The starting design is a nanobody with no reliably predicted position on its target, a peptidase A2 domain-containing protein from Candidatus Altarchaeota. All structures and binding outcomes here come from computation, not measurement.

Target: MALTVRYKKGPKRVYRPYIEVVLCNEDKSKKVACLLDSGADTSFIPRAFAEYLNLNLSAEPEESKGVMGTFETVLSHMTIIVPKARPRIILPVVPVRVPVEDKFDPMFLIGRNGFFDKFEITFREHKREVKLKIVPKRAY

Starting nanobody: QVQLQESGGGLVQAGGSLRLSCAASGSISGFYSMTWYRQAPGKQREWVATMFSNGIELYASSVEGRFTLSRDNAKNTVYLQMNSLKPEDTAVYYCNLVVNGQKYWGQGTQVTVSS

Structure prediction before any mutation:
């Protein structure tokens, strides 16, 4: 089954492919709009959000490079739920990068690792839509 | 350049309430987040609550249900309403504003909760 989502106007008044997900770990969860970012290898959330979810942030910091410059991040994992997909999709243990400190605009990004390989994703820019179609585990 | 002034701290009996204010003296256009931290003597600074520019509010487990963030955009001020205060809430409370890639800190306001 497929989920079609209209783009939303982002912080700079540009329409972008945000999807509504529930990010969770243990007994903590929060619904948030995340940008589907095919240019990001790994998902990214702000430090304060990761702390709210009680993510394990004990890994060694690693240097990361982005549009905003170079900064340190810690690798962790979280569950992503796509509540509007039919059937509802639960992706456990999705890798996520968490900045050592929050410095820049809040970024809620869904990257490729642990998410994109579960879907065929179609960006229909002229309609400002993105479609997510579940890839069956036995599809090859 | 933004300067932050906390106010509203003081001495209160356990079970009481206080409202802290964090007023910004400059433009906060491009506002990203405002965060409250607290630090008791001899302890590490503790995250209390964060308000993101997109409307998301997060609370530490120790204060969830008792503390509430709010803001008045016309006054460039964020508030922390603290209800059902406990002696373990005693600390210096600091606000931190992130805007346009810069972090700003207030001087702190003392909250003391007597039993």
């Amino acid at each position: 089954m497929a989920l079609t989502v209209r783009y939303k106007k982002g912080p700079k008044r540009v329409y972008r492919p945000y999807i509504e997900v529930v990010l969770c770990n243990e007994d903590k969860s929060k619904k948030v709009a995340c940008l589907l970012d095919s240019g990001a290898d790994t998902s990214f959330i702000p430090r304060a959000f990761a702390e709210y979810l009680n993510l394990n942030l004990s890994a060694e910091p690693e240097e990361s490079k982005g549009v905003m410059g170079t900064f340190e991040t810690v690798l962790s994992h979280m569950t992503i739920i796509v509540p509007k997909a039919r059937p509802r999709i639960i992706l456990p243990v999705v890798p996520v990068r968490v900045p050592v400190e929050d410095k820049f605009d809040p970024m809620f990004l869904i990257g490729r690792n642990g998410f994109f390989d579960k879907f065929e994703i179609t960006f229909r820019e002229h309609k400002r839509e993105v479609k997510l179609k579940i890839v069956p585990k036995r599809a090859y | 350049q933004v300067q932050l002034q906390e106010s509203g701290g003081g001495l209160v009996q356990a079970g009481g309430s206080l409202r802290l204010s964090c007023a910004a003296s400059g433009s906060i256009s491009g506002f990203y987040s405002m965060t409250w931290y607290r630090q008791a003597p001899g302890k590490q600074r503790e995250w209390v609550a964060t308000m993101f520019s997109n409307g998301i509010e997060l609370y530490a487990s120790s204060v969830e249900g008792r503390f509430t963030l709010s803001r008045d955009n016309a006054k460039n001020t964020v508030y922390l309403q603290m209800n059902s205060l406990k002696p373990e809430d005693t600390a210096v409370y600091y606000c931190n504003l992130v805007v346009n890639g810069q972090k700003y800190w207030g001087q702190g306001t003392q909250v003391t909760v007597s039993s």

Numbering runs sequentially along each chain, not by an antibody scheme. Each variant is built from and compared with the parent, the best design so far.

The first variant changes the binder's Ile56 to Glu and Leu58 to Gln in CDR2, and Lys103 to Tyr in CDR3. None of the old residues has dependable contacts. The modeled complex suggests that these replacements loosen binding. The pose stays uncertain, so contacts cannot say why.

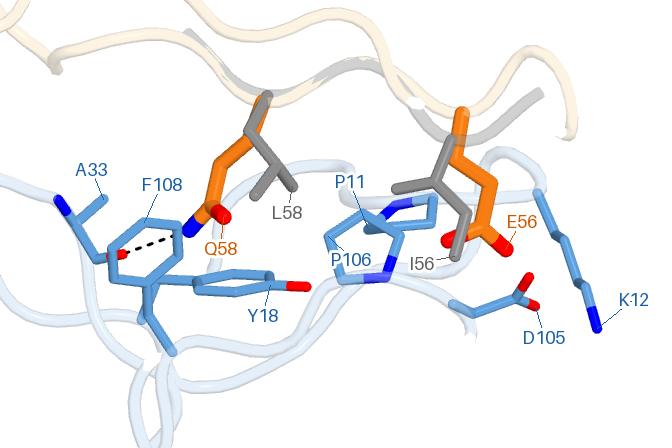
Ile56 to Glu and Leu58 to Gln near target Asp105, Pro106 and Phe108, with the old binder laid onto the new pose (old side chains gray, new ones orange, target residues blue). Throughout, dashed lines are the polar contacts of just the one model drawn; some don't hold up in repeat predictions, and the text doesn't count them.

Next come Tyr32 to Asp in CDR1 and Ile56 to Val, again at positions without known partners. This variant is predicted to be a weaker binder than the parent. It also finds no settled position, leaving the cause open.

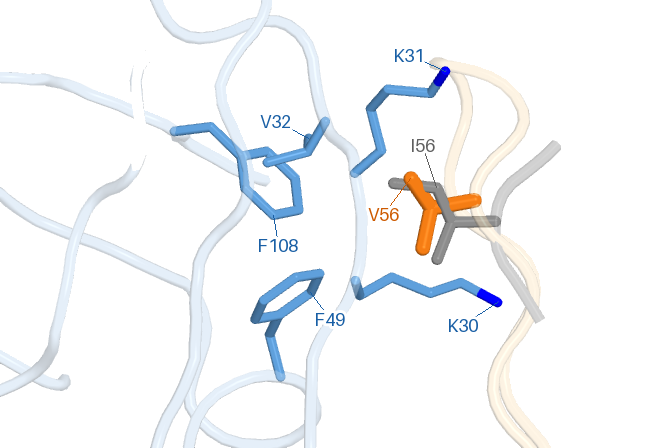
Ile56 to Val, with target Lys30, Val32, Phe49 and Phe108.

In CDR3, Gly101 has no established contacts. When you change Gly101 to Asn, predicted affinity rises and a definite pose appears. Asn101 rests against target Phe104 and forms backbone-involving hydrogen bonds with target Asp105. Asparagine offers polar groups and is less flexible than glycine, which may steady the loop. This variant becomes the parent.

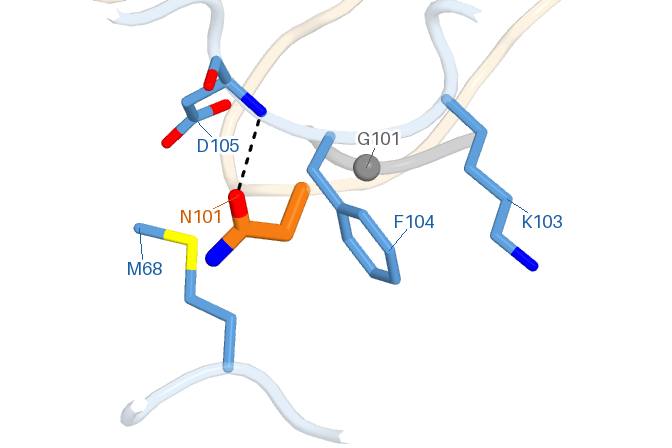
Gly101 to Asn, with target Lys103, Phe104 and Asp105.

The following variant combines Tyr32 to His with Leu58 to Trp. Tyr32 touches target Pro11, Asp105 and Pro106, hydrogen bonding to the aspartate, while Leu58 lies against target Lys30, Phe49 and Tyr52. Incorporating the pair is expected to reduce affinity sharply. The pose becomes unreliable. Tryptophan may be too bulky here, though the histidine could equally be responsible.

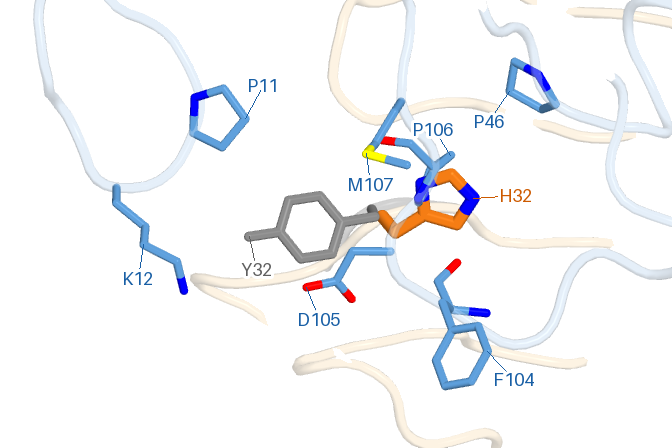
Tyr32 to His, laid onto the parent's pose, with target Pro11, Asp105 and Pro106.

Thr50 to Met alters a CDR2 residue that just grazes Ala48 in a target helix. The variant's predicted hold is looser than the parent's. It loses its defined pose, perhaps because the longer methionine has no room.

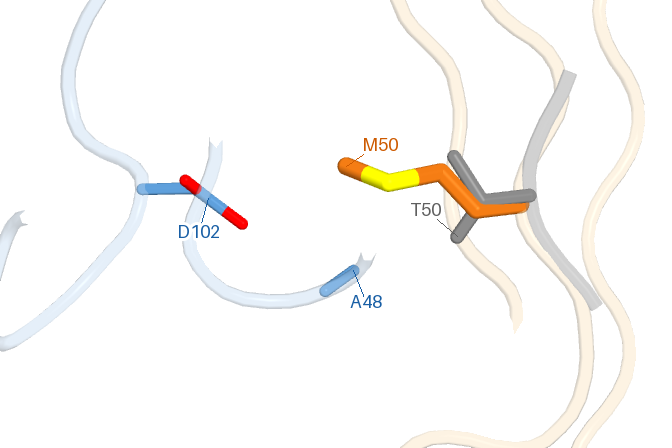
Thr50 to Met, with target Ala48 and Asp102.

Now Tyr32 to Asn joins Gln102 to Arg and Lys103 to Arg. Tyr32 sits at target Pro11, Asp105 and Pro106, Gln102 has no steady partner, and the binder's Lys103 brushes target residues 101 to 103. The modeled complex suggests tighter binding, and all three replacements carry forward. Asn32 keeps a hydrogen bond to target Asp105 and meets target Phe104. Arg103 forms a salt bridge with target Glu101 and a hydrogen bond to the backbone of target Asp102, while Arg102 remains unengaged. CDR2 contacts also shift, with Ser53 now bonding to target Asp105. Arginine plausibly suits this acidic loop, but no single replacement can claim the gain.

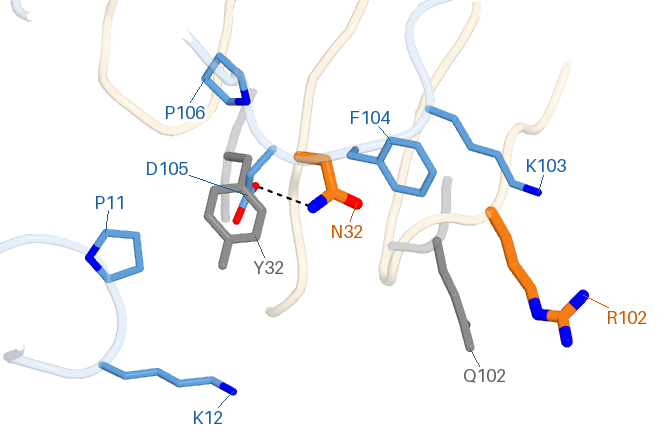
Tyr32 to Asn and Gln102 to Arg, with target Lys103, Phe104 and Asp105.

Asn32 to Tyr then comes with Val99 to Met in CDR3. Asn32 contacts target Phe104 and Asp105, and Val99 has no lasting contact. The variant is computed to be a weaker binder. Tyr32 still bonds to target Asp105 but trades Phe104 for Pro106, and Met99 only skims Asp105. The CDR2 shift reverses, hinting that position 32 influences how that loop sits, though either replacement could cause the decline.

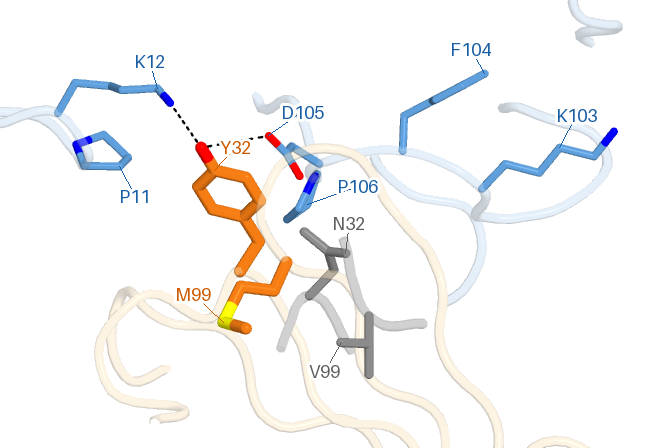
Asn32 to Tyr and Val99 to Met, with target Phe104, Asp105 and Pro106.

Consider Phe52 to Gln, Leu58 to Asn and Asn101 to Ser together. The binder's Phe52 covers target Pro46, Ala48, Asp102 and Pro106, Leu58 meets target Lys30, Ala48, Phe49 and Tyr52, and Asn101 touches target Phe104. When you put these in, predicted affinity falls steeply. No dependable pose remains. Polar amides probably substitute poorly on these largely nonpolar surfaces, and serine may contribute too.

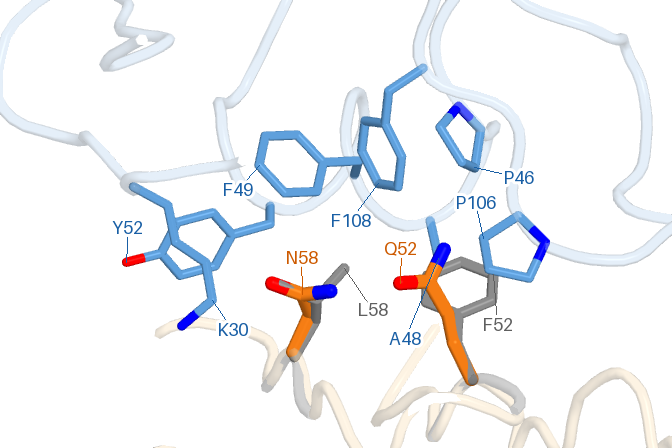
Leu58 to Asn and Phe52 to Gln, laid onto the parent's pose, with target Pro46, Phe49, Tyr52 and Pro106.

Leu58 to Lys and Arg103 to Ala alter the leucine against the target helix and the arginine paired with target Glu101. Incorporating both is expected to reduce affinity greatly. The binder's placement becomes uncertain. Alanine cannot form the salt bridge, and lysine would bring positive charge near target Lys30, so either could be costly.

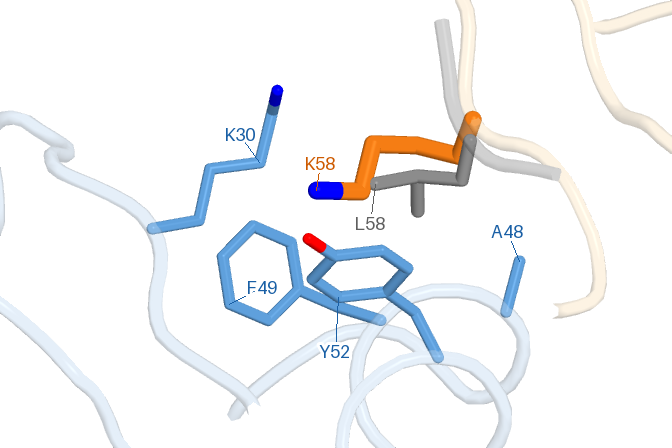
Leu58 to Lys, laid onto the parent's pose, with target Lys30, Ala48, Phe49 and Tyr52.

Glu57 to Leu changes a CDR2 residue in light contact with target Lys30. Judged against the parent, the modeled hold is looser. Leu57 bonds to that lysine through its backbone and Ile56 gains target Phe49, but Ser53 loses its bond to target Asp105 and Asn54 leaves target Pro106. Those losses may outweigh the gains in this setting.

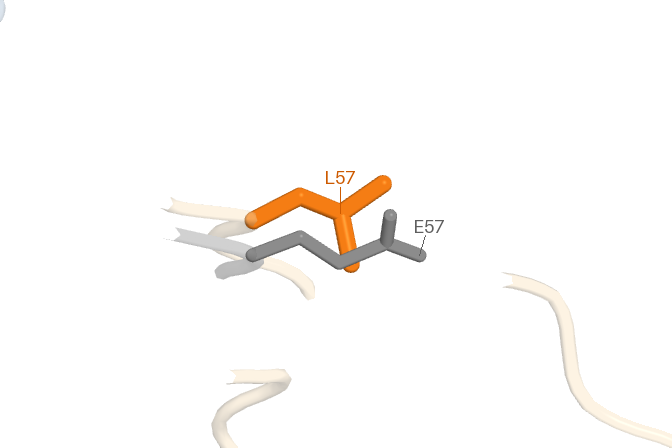
Glu57 to Leu, with no target residue close enough to be drawn.

Ile56 to Val is next paired with Leu58 to Glu. Ile56 leans on target Phe108, and Leu58 on target Lys30, Ala48, Phe49 and Tyr52. The modeled complex suggests much looser binding. The pose is no longer well defined. Despite the nearby lysine, a carboxylate probably fits badly against the aromatic rings, and the shorter valine may lose packing.

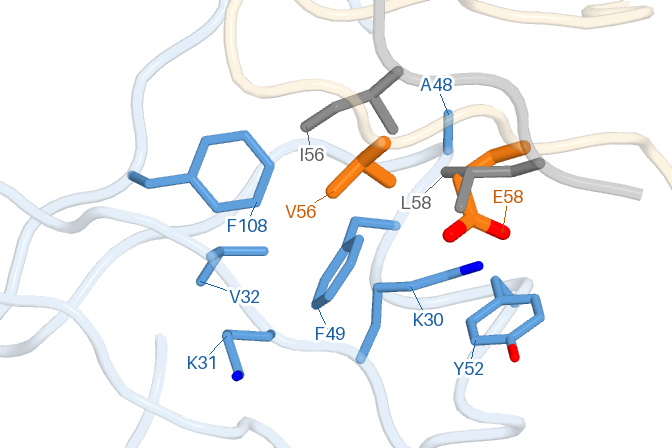
Leu58 to Glu and Ile56 to Val, with target Lys30, Phe49, Tyr52 and Phe108.

Another variant carries Asn54 to Tyr, Leu58 to Asp and Asn101 to Asp. Asn54 touches target Pro106, Leu58 the helix and Lys30, and Asn101 target Phe104. It is predicted to be a far weaker binder, and has no stable placement. Possible causes include crowding by tyrosine, loss of leucine's nonpolar surface, and repulsion between Asp101 and the target's acidic loop.

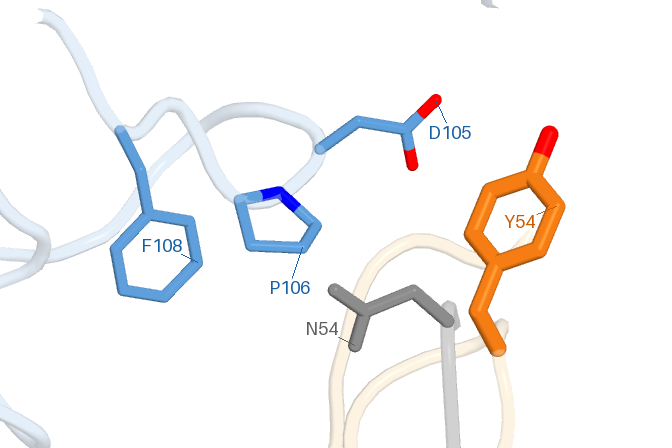
Asn54 to Tyr, laid onto the parent's pose, with target Asp105, Pro106 and Phe108.

Phe31 to Tyr in CDR1 accompanies Phe52 to Ser. Phe31 grazes target Asp105, whereas Phe52 spans target Pro46, Ala48, Asp102 and Pro106. With these in the binder, computed affinity drops a long way and the pose is lost. Removing the well-packed ring at 52 seems the likelier cause, though it is not tested alone.

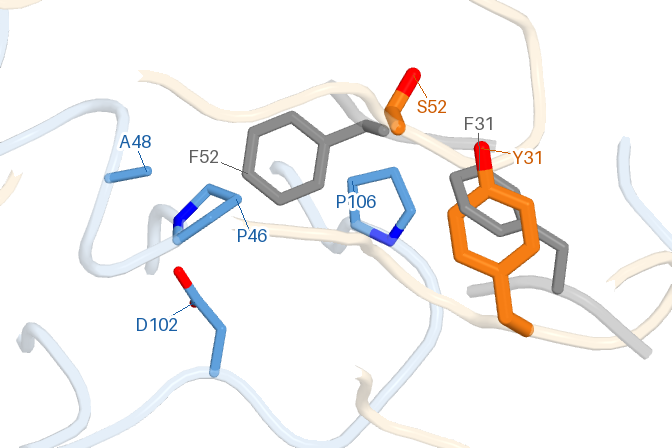
Phe52 to Ser and Phe31 to Tyr, laid onto the parent's pose, with target Pro46, Ala48, Asp102 and Pro106.

Asn54 to Ser is combined with Glu57 to Leu. Asn54 rests on target Pro106, and Glu57 brushes target Lys30. Incorporating the pair is predicted to boost affinity greatly, making this the new parent. Ser54 has no steady contact, and Leu57 only skims the lysine. Elsewhere, Asn32 moves from target Phe104 to Pro106, Phe52 moves from target Ala48 to Phe108, Ile56 gains target Val32, and Ser53 releases target Asp105. Since Leu57 alone is unfavorable, serine matters in this combination, perhaps because its small size lets CDR2 resettle. Serine is not tested without Leu57.

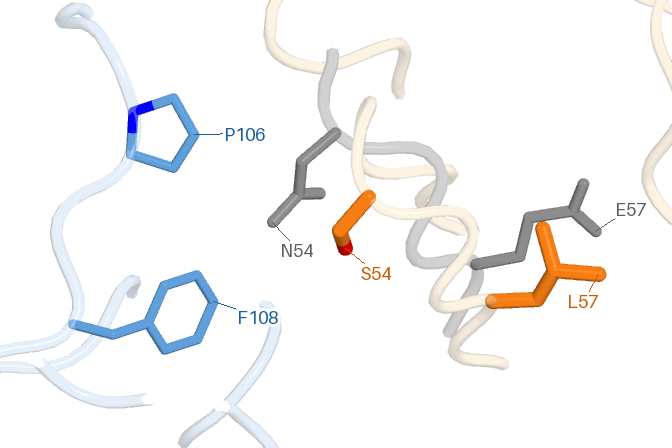
Asn54 to Ser and Glu57 to Leu, with target Pro106 and Phe108.

Asn100 to Arg changes a CDR3 residue whose backbone hydrogen bonds to target Asp105. The predicted hold is neither appreciably firmer nor looser, so the parent stays. Arg100 keeps the same bond, which probably depends little on the side chain.

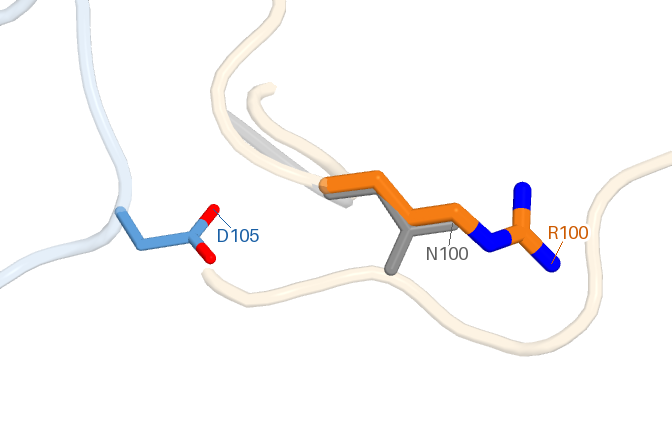
Asn100 to Arg, with target Asp105.

The best design overall carries Tyr32 to Asn, Asn54 to Ser, Glu57 to Leu, Gly101 to Asn, Gln102 to Arg and Lys103 to Arg. It has a confidently modeled interface and is predicted to bind far better than the start.

Final nanobody: QVQLQESGGGLVQAGGSLRLSCAASGSISGFNSMTWYRQAPGKQREWVATMFSSGILLYASSVEGRFTLSRDNAKNTVYLQMNSLKPEDTAVYYCNLVVNNRRYWGQGTQVTVSS

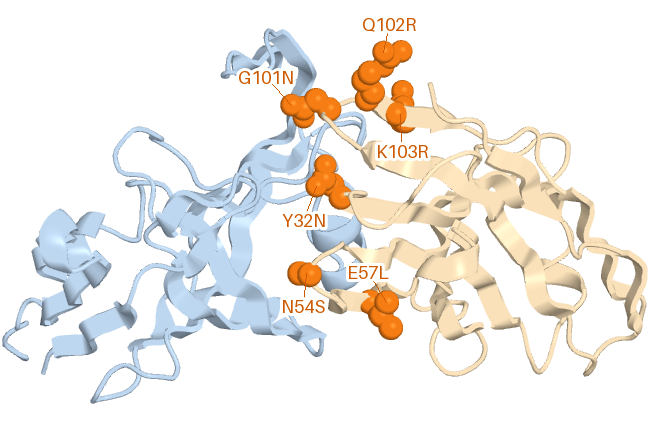
The final complex, with the target pale blue, the binder pale orange and the side chains that differ from the start as orange spheres.

The predictions favor polar partners for the target's acidic loop. The binder's Asn32, Asn101 and the backbone at 100 hydrogen bond to target Asp105, Arg103 pairs with target Glu101, and Val98 lies alongside on target Phe104.

They also favor nonpolar coverage of the neighboring surface: the binder's Phe52 on target Pro46, Pro106 and Phe108, Ile56 on target Lys30 and Val32, and Leu58 on target Lys30, Phe49 and Tyr52. Framework Trp47 adds to the helix contact, and framework Glu64 forms a salt bridge with target Lys28, though neither is varied. A small serine at binder position 54 is favored together with Leu57.

The predictions discourage methionine at binder position 50, small or polar residues at 52, and polar, charged or bulky residues at 58. The evidence at 52 and 58 comes entirely from combined replacements, but every variant that gives up either residue is predicted to bind more weakly.